Client: Which surface of the tellurite resistance protein TerB does this antibody Fv cover?

Target: MNFTEEFYEGLANLFYAVSMADKNMTVEEKKSIVKRVEKNWSNSNKSGSEQVYETLRSLIKDKSSSEEAYENFKNYYLTHQEEFSKDVIHDLLVAAHEISNSTAGKNKSELIILAKLYKLFKLA

Starting design: VH: QVQLVQSGAEVKKPGASVKVSCKASGYTKLARLRHWVRQAPGQGLEWMGRIDPEDGETKYAPRLQDRVTMTRDTSTSTVYMELSSLRSEDTAVYYCARGRAPDVSSLAYWGQGTTVTVSS VL: DVVMTQSPLSLPVTLGQPASISCKSSQSLSEDNDAQDLNWFQQRPGQSPRRLIYEASFRSSGVPDRFSGSGSGTDFTLKISRVEAEDVGVYYCMQFFELPLTFGQGTRLEIK

This is the structural model for those sequences.
């Protein structure tokens, strides 16, 4: 299955929202997110990682809030639900938890974003 | 796939103007800055400016700002670059390019180029 | 304007040997020493430029792993571990830290 630029932009917004609950994202954290995307959601042309990285870069430069980024993902999901099979959703949740757990001192904002995500996918 | 398709080659006389088009195709509904870069024969790359196709905002290279105008047509996903008062040194290949994110000028995608020849 | 200086400007290389191209900027291309607003492009004869490396060290899709980028601040390097015939062309660095976007002068890589 080939994913669109918009799909990868959506993923980047979600992972930014979960990661920016700690208010900082390093180059190493961006690299880690990109590796997870390559593992789980590669296209045949392998351009998705570039899209994710550059979208994360844009969100950081704009100083986007985690809430704003989450809303961007939610809007994409609700208008493109056919792209989100059970397997995609499962892999998304695993990745979101891994990203959340990799930051020191999990906080309320991360838990709130994760809770919203489970509710969005109708799992809570 | 994203593709940037430019208009065909042009031959102009000194003092004339040229208008080159760049149409985005594929998955190009997202607003992305569209840049113009030119290359004179045997020379390096020179950035000319960029336009935001969403609101039409432009930034031009200071060297060219008096002679360059960029516009867009949102209904056709097309941007235009017009260079006026042409001189022989404006003979070049003109490229359009774009990044992957609204605020990032990374030039990930390039058009095929448009040769503009300015001769007497 | 940020001035980008490449060296060498001409780089003859024997097939299978490594190549290295330097790019220096007149000011830092990073706000926090993490993200480096420096890209590398390859232009093969008769073709449009192609992005090879973005943000100093990330390979674009479809770029062979023999290409690598490194550096930070003002000093950047593009390396080819084993030059192949298809690598002939001109290589440019470009900063996108501020406008106007500026390119290095180009490095012409040739097989000797």
């Amino acid at each position: 299955m080939n994913f669109t630029e918009e799909f990868y932009e959506g993923l980047a917004n979600l992972f930014y929202a979960v990661s920016m609950a700690d208010k900082n994202m390093t180059v190493e954290e961006k690299k880690s997110i990109v590796k997870r995307v390559e593992k789980n959601w590669s296209n045949s042309n392998k351009s998705g990682s570039e899209q994710v990285y550059e979208t994360l870069r844009s969100l950081i430069k704009d100083k986007s809030s985690s809430e704003e980024a989450y809303e961007n993902f939610k809007n994409y999901y609700l208008t493109h639900q056919e792209e989100f099979s059970k397997d995609v959703i499962h892999d998304l949740l695993v990745a979101a938890h891994e990203i959340s757990n990799s930051t020191a001192g999990k906080n309320k904002s991360e838990l709130i974003i994760l809770a919203k995500l489970y509710k969005l996918f109708k799992l809570a | 796939q994203v593709q940037l398709v430019q208009s065909g080659a042009e031959v102009k006389k000194p003092g004339a103007s040229v208008k080159v088009s760049c149409k985005a195709s594929g998955y190009t509904k997202l607003a992305r800055l569209r840049h113009w870069v030119r290359q004179a024969p045997g020379q390096g790359l020179e950035w000319m400016g960029r336009i935001d196709p969403e609101d039409g905002e432009t930034k031009y290279a200071p060297r060219l700002q008096d002679r360059v105008t960029m516009t867009r047509d949102t209904s056709t996903s097309t941007v235009y670059m017009e260079l006026s008062s042409l001189r022989s040194e404006d003979t070049a290949v003109y490229y359009c390019a774009r990044g992957r994110a609204p605020d990032v000028s990374s030039l990930a995608y390039w058009g095929q180029g448009t040769t503009v020849t300015v001769s007497s | 304007d940020v001035v980008m200086t490449q060296s060498p400007l001409s780089l003859p290389v024997t097939l299978g040997q490594p190549a290295s191209i330097s790019c220096k900027s007149s000011q830092s291309l990073s706000e926090d020493n993490d993200a480096q607003d420096l890209n590398w492009f390859q232009q093969r004869p008769g073709q449009s430029p192609r992005r090879l490396i973005y943000e100093a060290s990330f390979r674009s899709s479809g770029v062979p792993d023999r290409f690598s980028g490194s550096g930070s601040g003002t000093d950047f390097t593009l390396k080819i571990s084993r030059v192949e015939a298809e690598d002939v062309g001109v290589y440019y660095c470009m900063q996108f830290f501020e406008l106007p976007l500026t390119f290095g002068q180009g490095t012409r890589l040739e097989i000797k």

Consultant: It covers a mostly helical face, rich in charged side chains. All structures and binding effects here are computed, not measured. Numbering runs sequentially along each chain, with HC and LC marking the binder's heavy and light chains.

The HC loops meet target Glu5, Glu6 and Glu9, and both chains lie against the target helix spanning Glu50 to Asp62.

Client: What does HC R98Y do, at the base of CDR-H3?

Consultant: Predicted affinity decreases sharply. Arginine forms a salt bridge with target Glu5, whereas the tyrosine variant cannot be placed reliably on the target. A bulky, neutral ring may fit poorly at the foot of this loop.

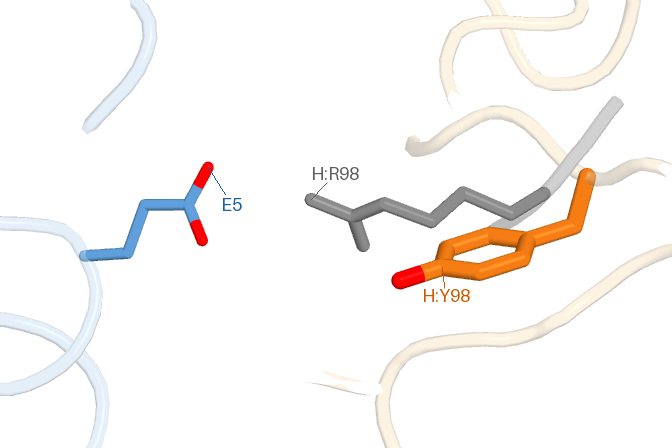
HC R98Y is shown near target Glu5, with the old side chain gray, the new one orange and the target residue blue. Each close-up shows one of several predicted models, with close polar atoms joined by dashes; a bond that most other predictions lack is treated as absent in the text.

Client: And HC R32S, in CDR-H1?

Consultant: It ranks far lower than the starting design. Arginine pairs with target Glu9, and with serine no dependable binding arrangement emerges. Serine may be too small here, so lost charge need not be the cause.

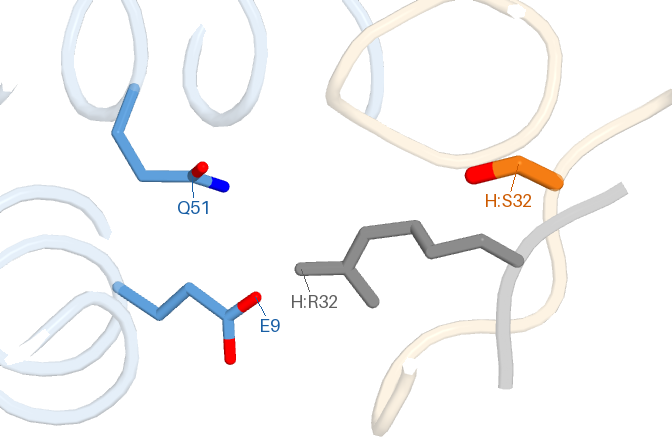
HC R32S appears with target Glu9 and Gln51.

Client: What about HC D103S, in CDR-H3?

Consultant: The modelled interface improves, making this variant the incumbent, the design that subsequent substitutions build on. Aspartate presses its negative charge against target Asp62. Serine instead hydrogen-bonds to target Ser58 and Asp62, with backbone hydrogen bonds to Ser58 and Lys61. LC Glu31 also gains a salt bridge to target Arg57. Trading repulsion for a small hydroxyl probably explains the benefit.

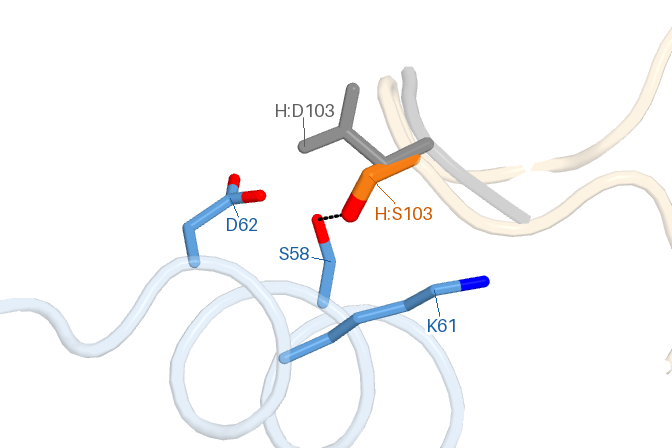
HC D103S is drawn beside target Ser58, Lys61 and Asp62.

Client: How does LC D37Q fare, in CDR-L1?

Consultant: It is computed to be unfavorable and is dropped. Aspartate's salt bridge to target Arg57 gives way to a glancing contact. HC Arg100 also loses its bridge to target Glu5, and HC Ser103 its backbone bond to target Lys61. These losses, with nothing gained in return, plausibly add up.

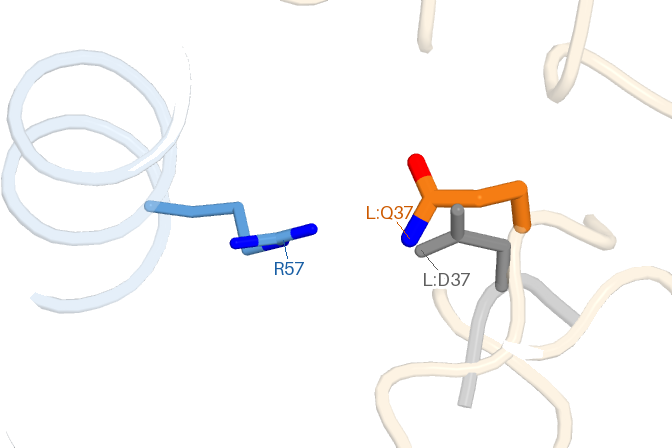
LC D37Q is shown with target Arg57.

Client: What happens with HC R98K?

Consultant: Predicted affinity is essentially unchanged, and the incumbent stays. Lysine gives up the bridge to target Glu5 without finding a lasting partner, and HC Leu30 comes away from target Glu6. That bridge therefore looks dispensable, though a flexible, positive side chain may suit the loop better than tyrosine.

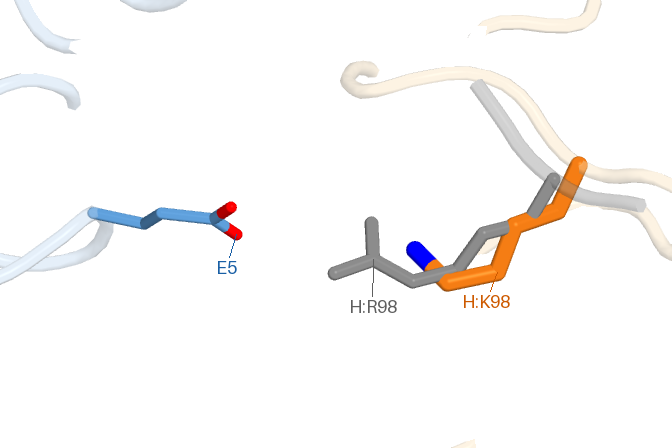
HC R98K appears near target Glu5.

Client: Suppose LC D37A is combined with LC S60I, in CDR-L2?

Consultant: The pair ranks about level and is not kept. Alanine loses the bridge to target Arg57, while isoleucine rests against target Glu50, which serine only grazes. LC Glu31 and Glu55 gain bridges to target Lys61 and Lys30, respectively, but other contacts go, including LC Arg51's bridge to target Glu50. Gains may offset losses, although neither substitution's effect is isolated.

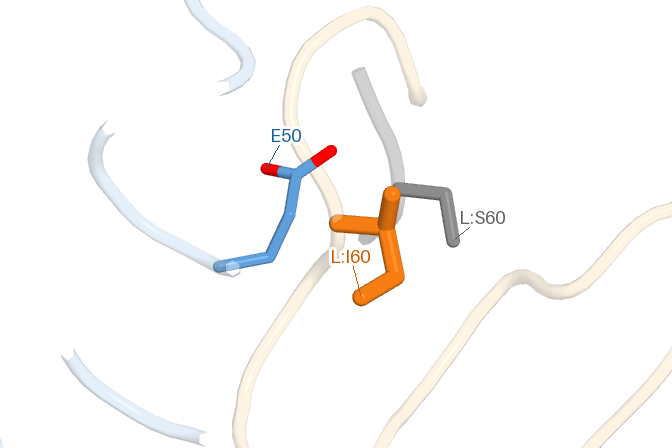
LC S60I is drawn with target Glu50.

Client: And HC R98Y together with LC S61K, in CDR-L2?

Consultant: The modelled interface deteriorates severely. LC Ser61 lies against target Lys46 and Ser47 and makes a backbone hydrogen bond to Glu50, but the variant has no trustworthy placement. Since HC R98Y alone does similar damage, this says little about the lysine.

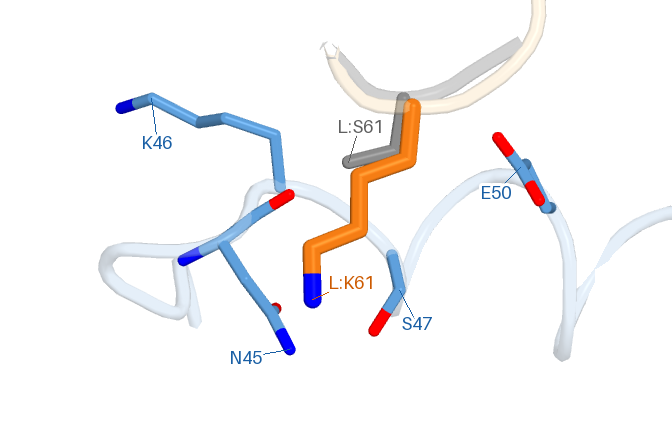
LC S61K, laid onto the earlier design's pose, is shown with target Asn45, Lys46, Ser47 and Glu50.

Client: What comes of HC R100H, in CDR-H3?

Consultant: It is computed to be roughly neutral, so arginine stays. Salt bridges to target Glu5, Glu50 and Glu54 give way to hydrogen bonds with Glu5, Glu50 and Gln51, while packing against this patch persists. The acidic surface apparently accepts hydrogen bonding in place of charge pairing.

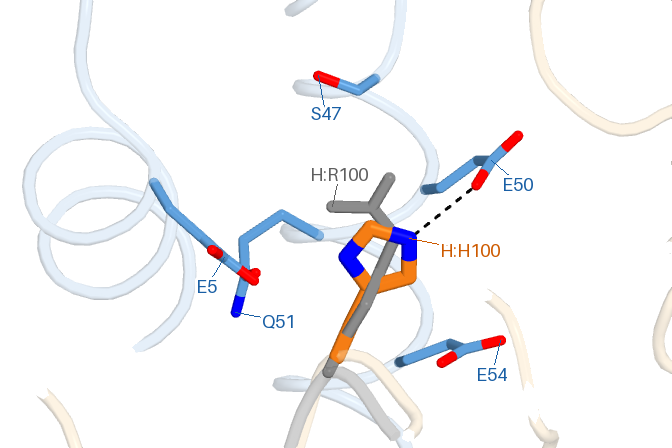
HC R100H appears among target Glu5, Glu50, Gln51 and Glu54.

Client: How about HC P53T, in CDR-H2?

Consultant: Predicted affinity decreases greatly. Proline has no persistent contact with the target, yet the threonine variant lacks a credible docked position. The contacts do not explain this; proline's rigid ring may help shape the loop.

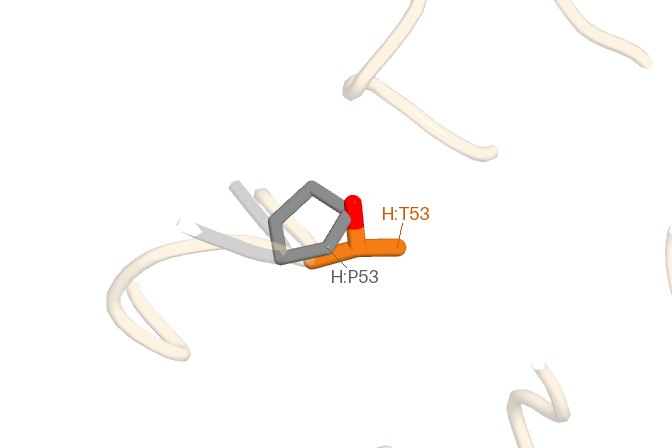
HC P53T is shown with no target residue close enough to draw.

Client: What does LC D32S do, in CDR-L1?

Consultant: The ranking hardly moves, and the incumbent stands. Aspartate has no stable target partner, and serine merely brushes target Asn24, suggesting a peripheral position. A new bridge from LC Glu55 to target Lys30 brings no evident benefit.

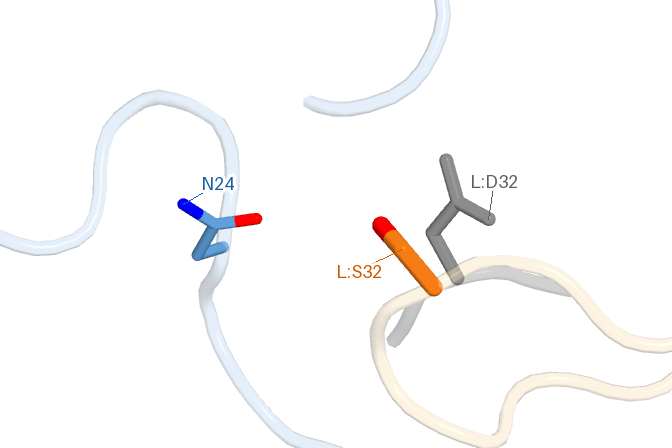
LC D32S is drawn near target Asn24.

Client: And HC S106D in CDR-H3, with LC Y54Q in the framework?

Consultant: Together they are computed to be highly unfavorable. The serine hydrogen-bonds to target Glu54, and the tyrosine leans on target Glu50, Tyr53 and Glu54. With both replaced, the binding geometry is uncertain. An acid facing glutamate, the missing aromatic ring, or both could be responsible.

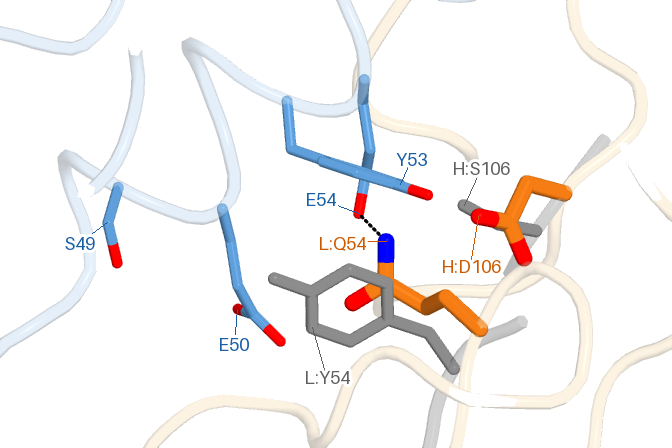
HC S106D and LC Y54Q appear with target Ser49, Glu50, Tyr53 and Glu54.

Client: What about HC V104L, in CDR-H3?

Consultant: Predicted affinity increases, and this variant becomes the incumbent. Valine sits against target Arg57 and Ser58, whereas leucine spans Glu54 and Arg57. Its longer hydrophobic side chain probably covers the carbon stems of these charged residues better.

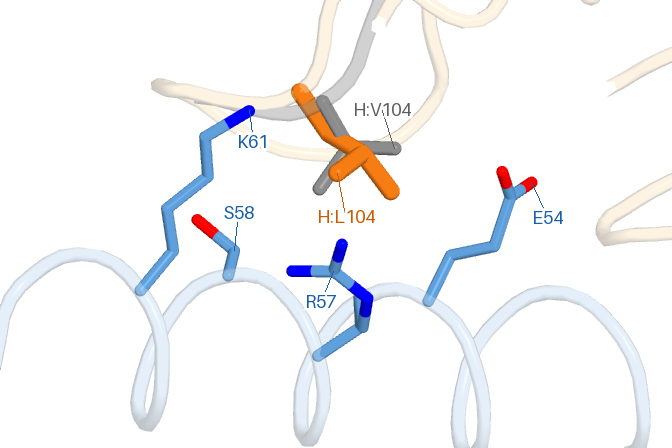
HC V104L is shown with target Glu54, Arg57, Ser58 and Lys61.

Client: How do HC R32H and LC A35G, in CDR-L1, fare together?

Consultant: The variant ranks higher, and both substitutions carry forward. Histidine only skims target Glu9, arginine's former salt-bridge partner, while HC Tyr27 now settles against target Glu6 and Glu9 and hydrogen-bonds to the latter. HC Arg98 loses its bridge to target Glu5. Glycine trades alanine's packing against target Arg57 for faint contact with Val27 and Arg57. Either substitution might let neighboring residues fit better, but neither can be credited alone.

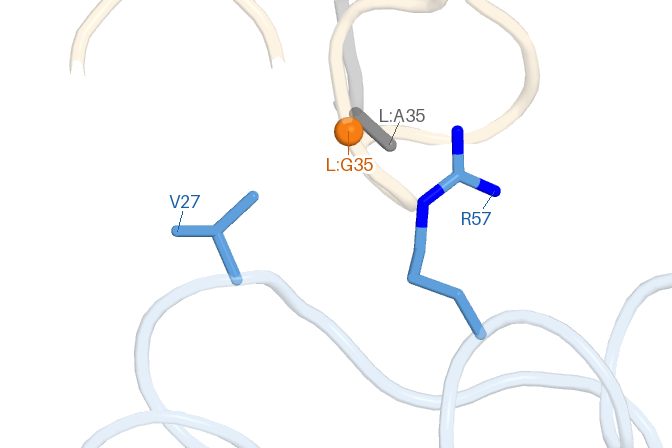
LC A35G is drawn beside target Val27 and Arg57.

Client: What follows from LC G35I at that same position?

Consultant: The modelled interface deteriorates markedly, so glycine remains. Isoleucine makes fuller contact with target Val27 and Arg57, but backbone hydrogen bonds disappear between LC Asn33 and target Val27, and between LC Asp34 and target Lys30. HC Leu104 also loses touch with target Lys61. The branched side chain seems to wedge the loop away.

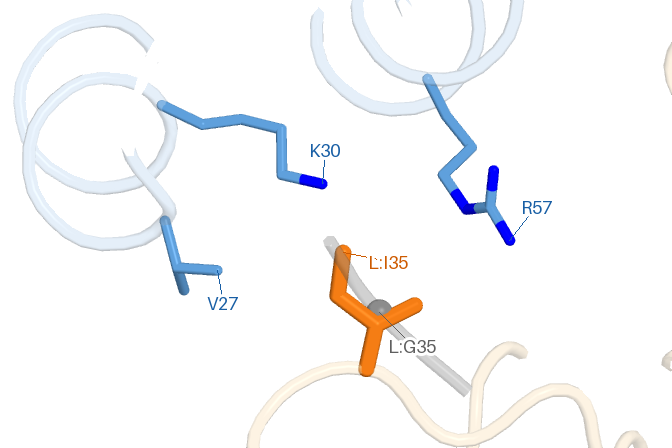
LC G35I appears with target Val27, Lys30 and Arg57.

Client: And LC S61H?

Consultant: Predicted affinity holds about steady, and serine is retained. Histidine replaces a hydrogen bond to the backbone of target Asn45 with packing, keeps the contacts with target Ser47 and Glu50, and adds a hydrogen bond to Glu50. It looks like an even exchange.

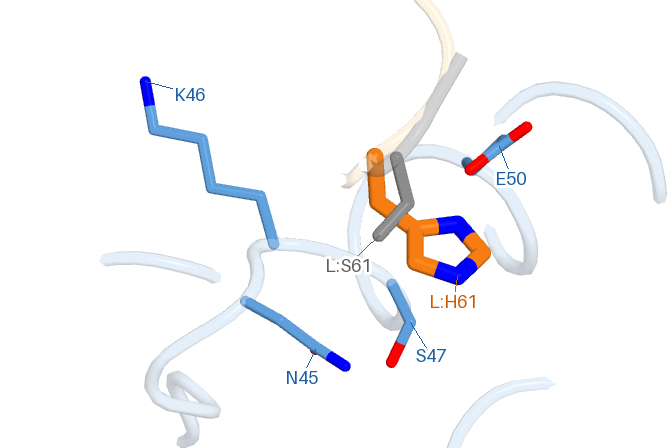
LC S61H is shown with target Asn45, Lys46, Ser47 and Glu50.

Client: What does LC N33D do, in CDR-L1?

Consultant: It ranks alongside the incumbent and is not adopted. Both residues make the same backbone-to-backbone hydrogen bond with target Val27, which is presumably why the swap matters little.

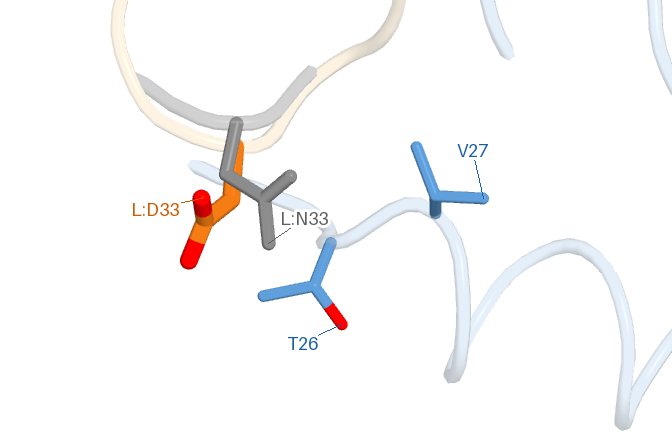
LC N33D is drawn near target Thr26 and Val27.

Client: Which design is best overall?

Consultant: The one carrying HC R32H, D103S and V104L with LC A35G. It ranks far higher than the start, and its interface is predicted with confidence.

Final design: VH: QVQLVQSGAEVKKPGASVKVSCKASGYTKLAHLRHWVRQAPGQGLEWMGRIDPEDGETKYAPRLQDRVTMTRDTSTSTVYMELSSLRSEDTAVYYCARGRAPSLSSLAYWGQGTTVTVSS VL: DVVMTQSPLSLPVTLGQPASISCKSSQSLSEDNDGQDLNWFQQRPGQSPRRLIYEASFRSSGVPDRFSGSGSGTDFTLKISRVEAEDVGVYYCMQFFELPLTFGQGTRLEIK

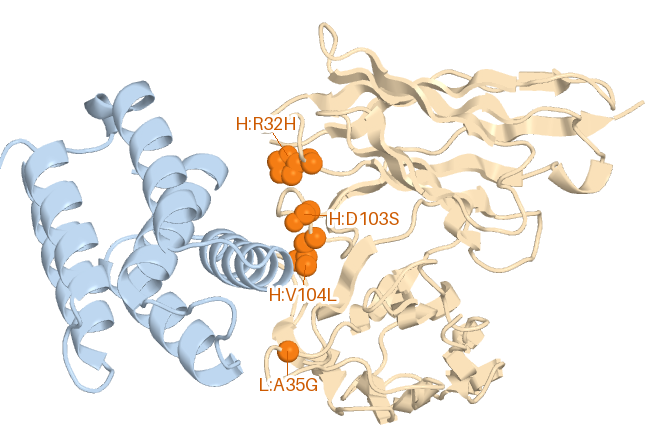
The final complex shows the target in pale blue and the binder in pale orange, with side chains that differ from the start as orange spheres.

Client: So what does this target want from a binder?

Consultant: The predictions favor hydrogen-bond donors or positive groups facing its acids: arginine or histidine at HC 100, serines at HC 103 and 106, and LC Arg51. Target Lys30, Arg57 and Lys61 are met by acids, notably LC Asp34 and Asp37. Leucine at HC 104 supplies hydrophobic packing along the helix, accompanied by LC Tyr54 and Phe58 around target Tyr53, while HC Tyr27 covers target Glu5, Glu6 and Glu9. A tiny residue at LC 35 appears to leave room for the loop's backbone bonds.

The predictions also favor keeping HC Pro53 and a long, positive side chain at HC 98, although neither holds the target in the final model. They argue against an acid beside target Asp62, serine at HC 32, glutamine at LC 37, the pairing of HC S106D with LC Y54Q, and bulk at LC 35 that gains packing at the expense of backbone hydrogen bonds.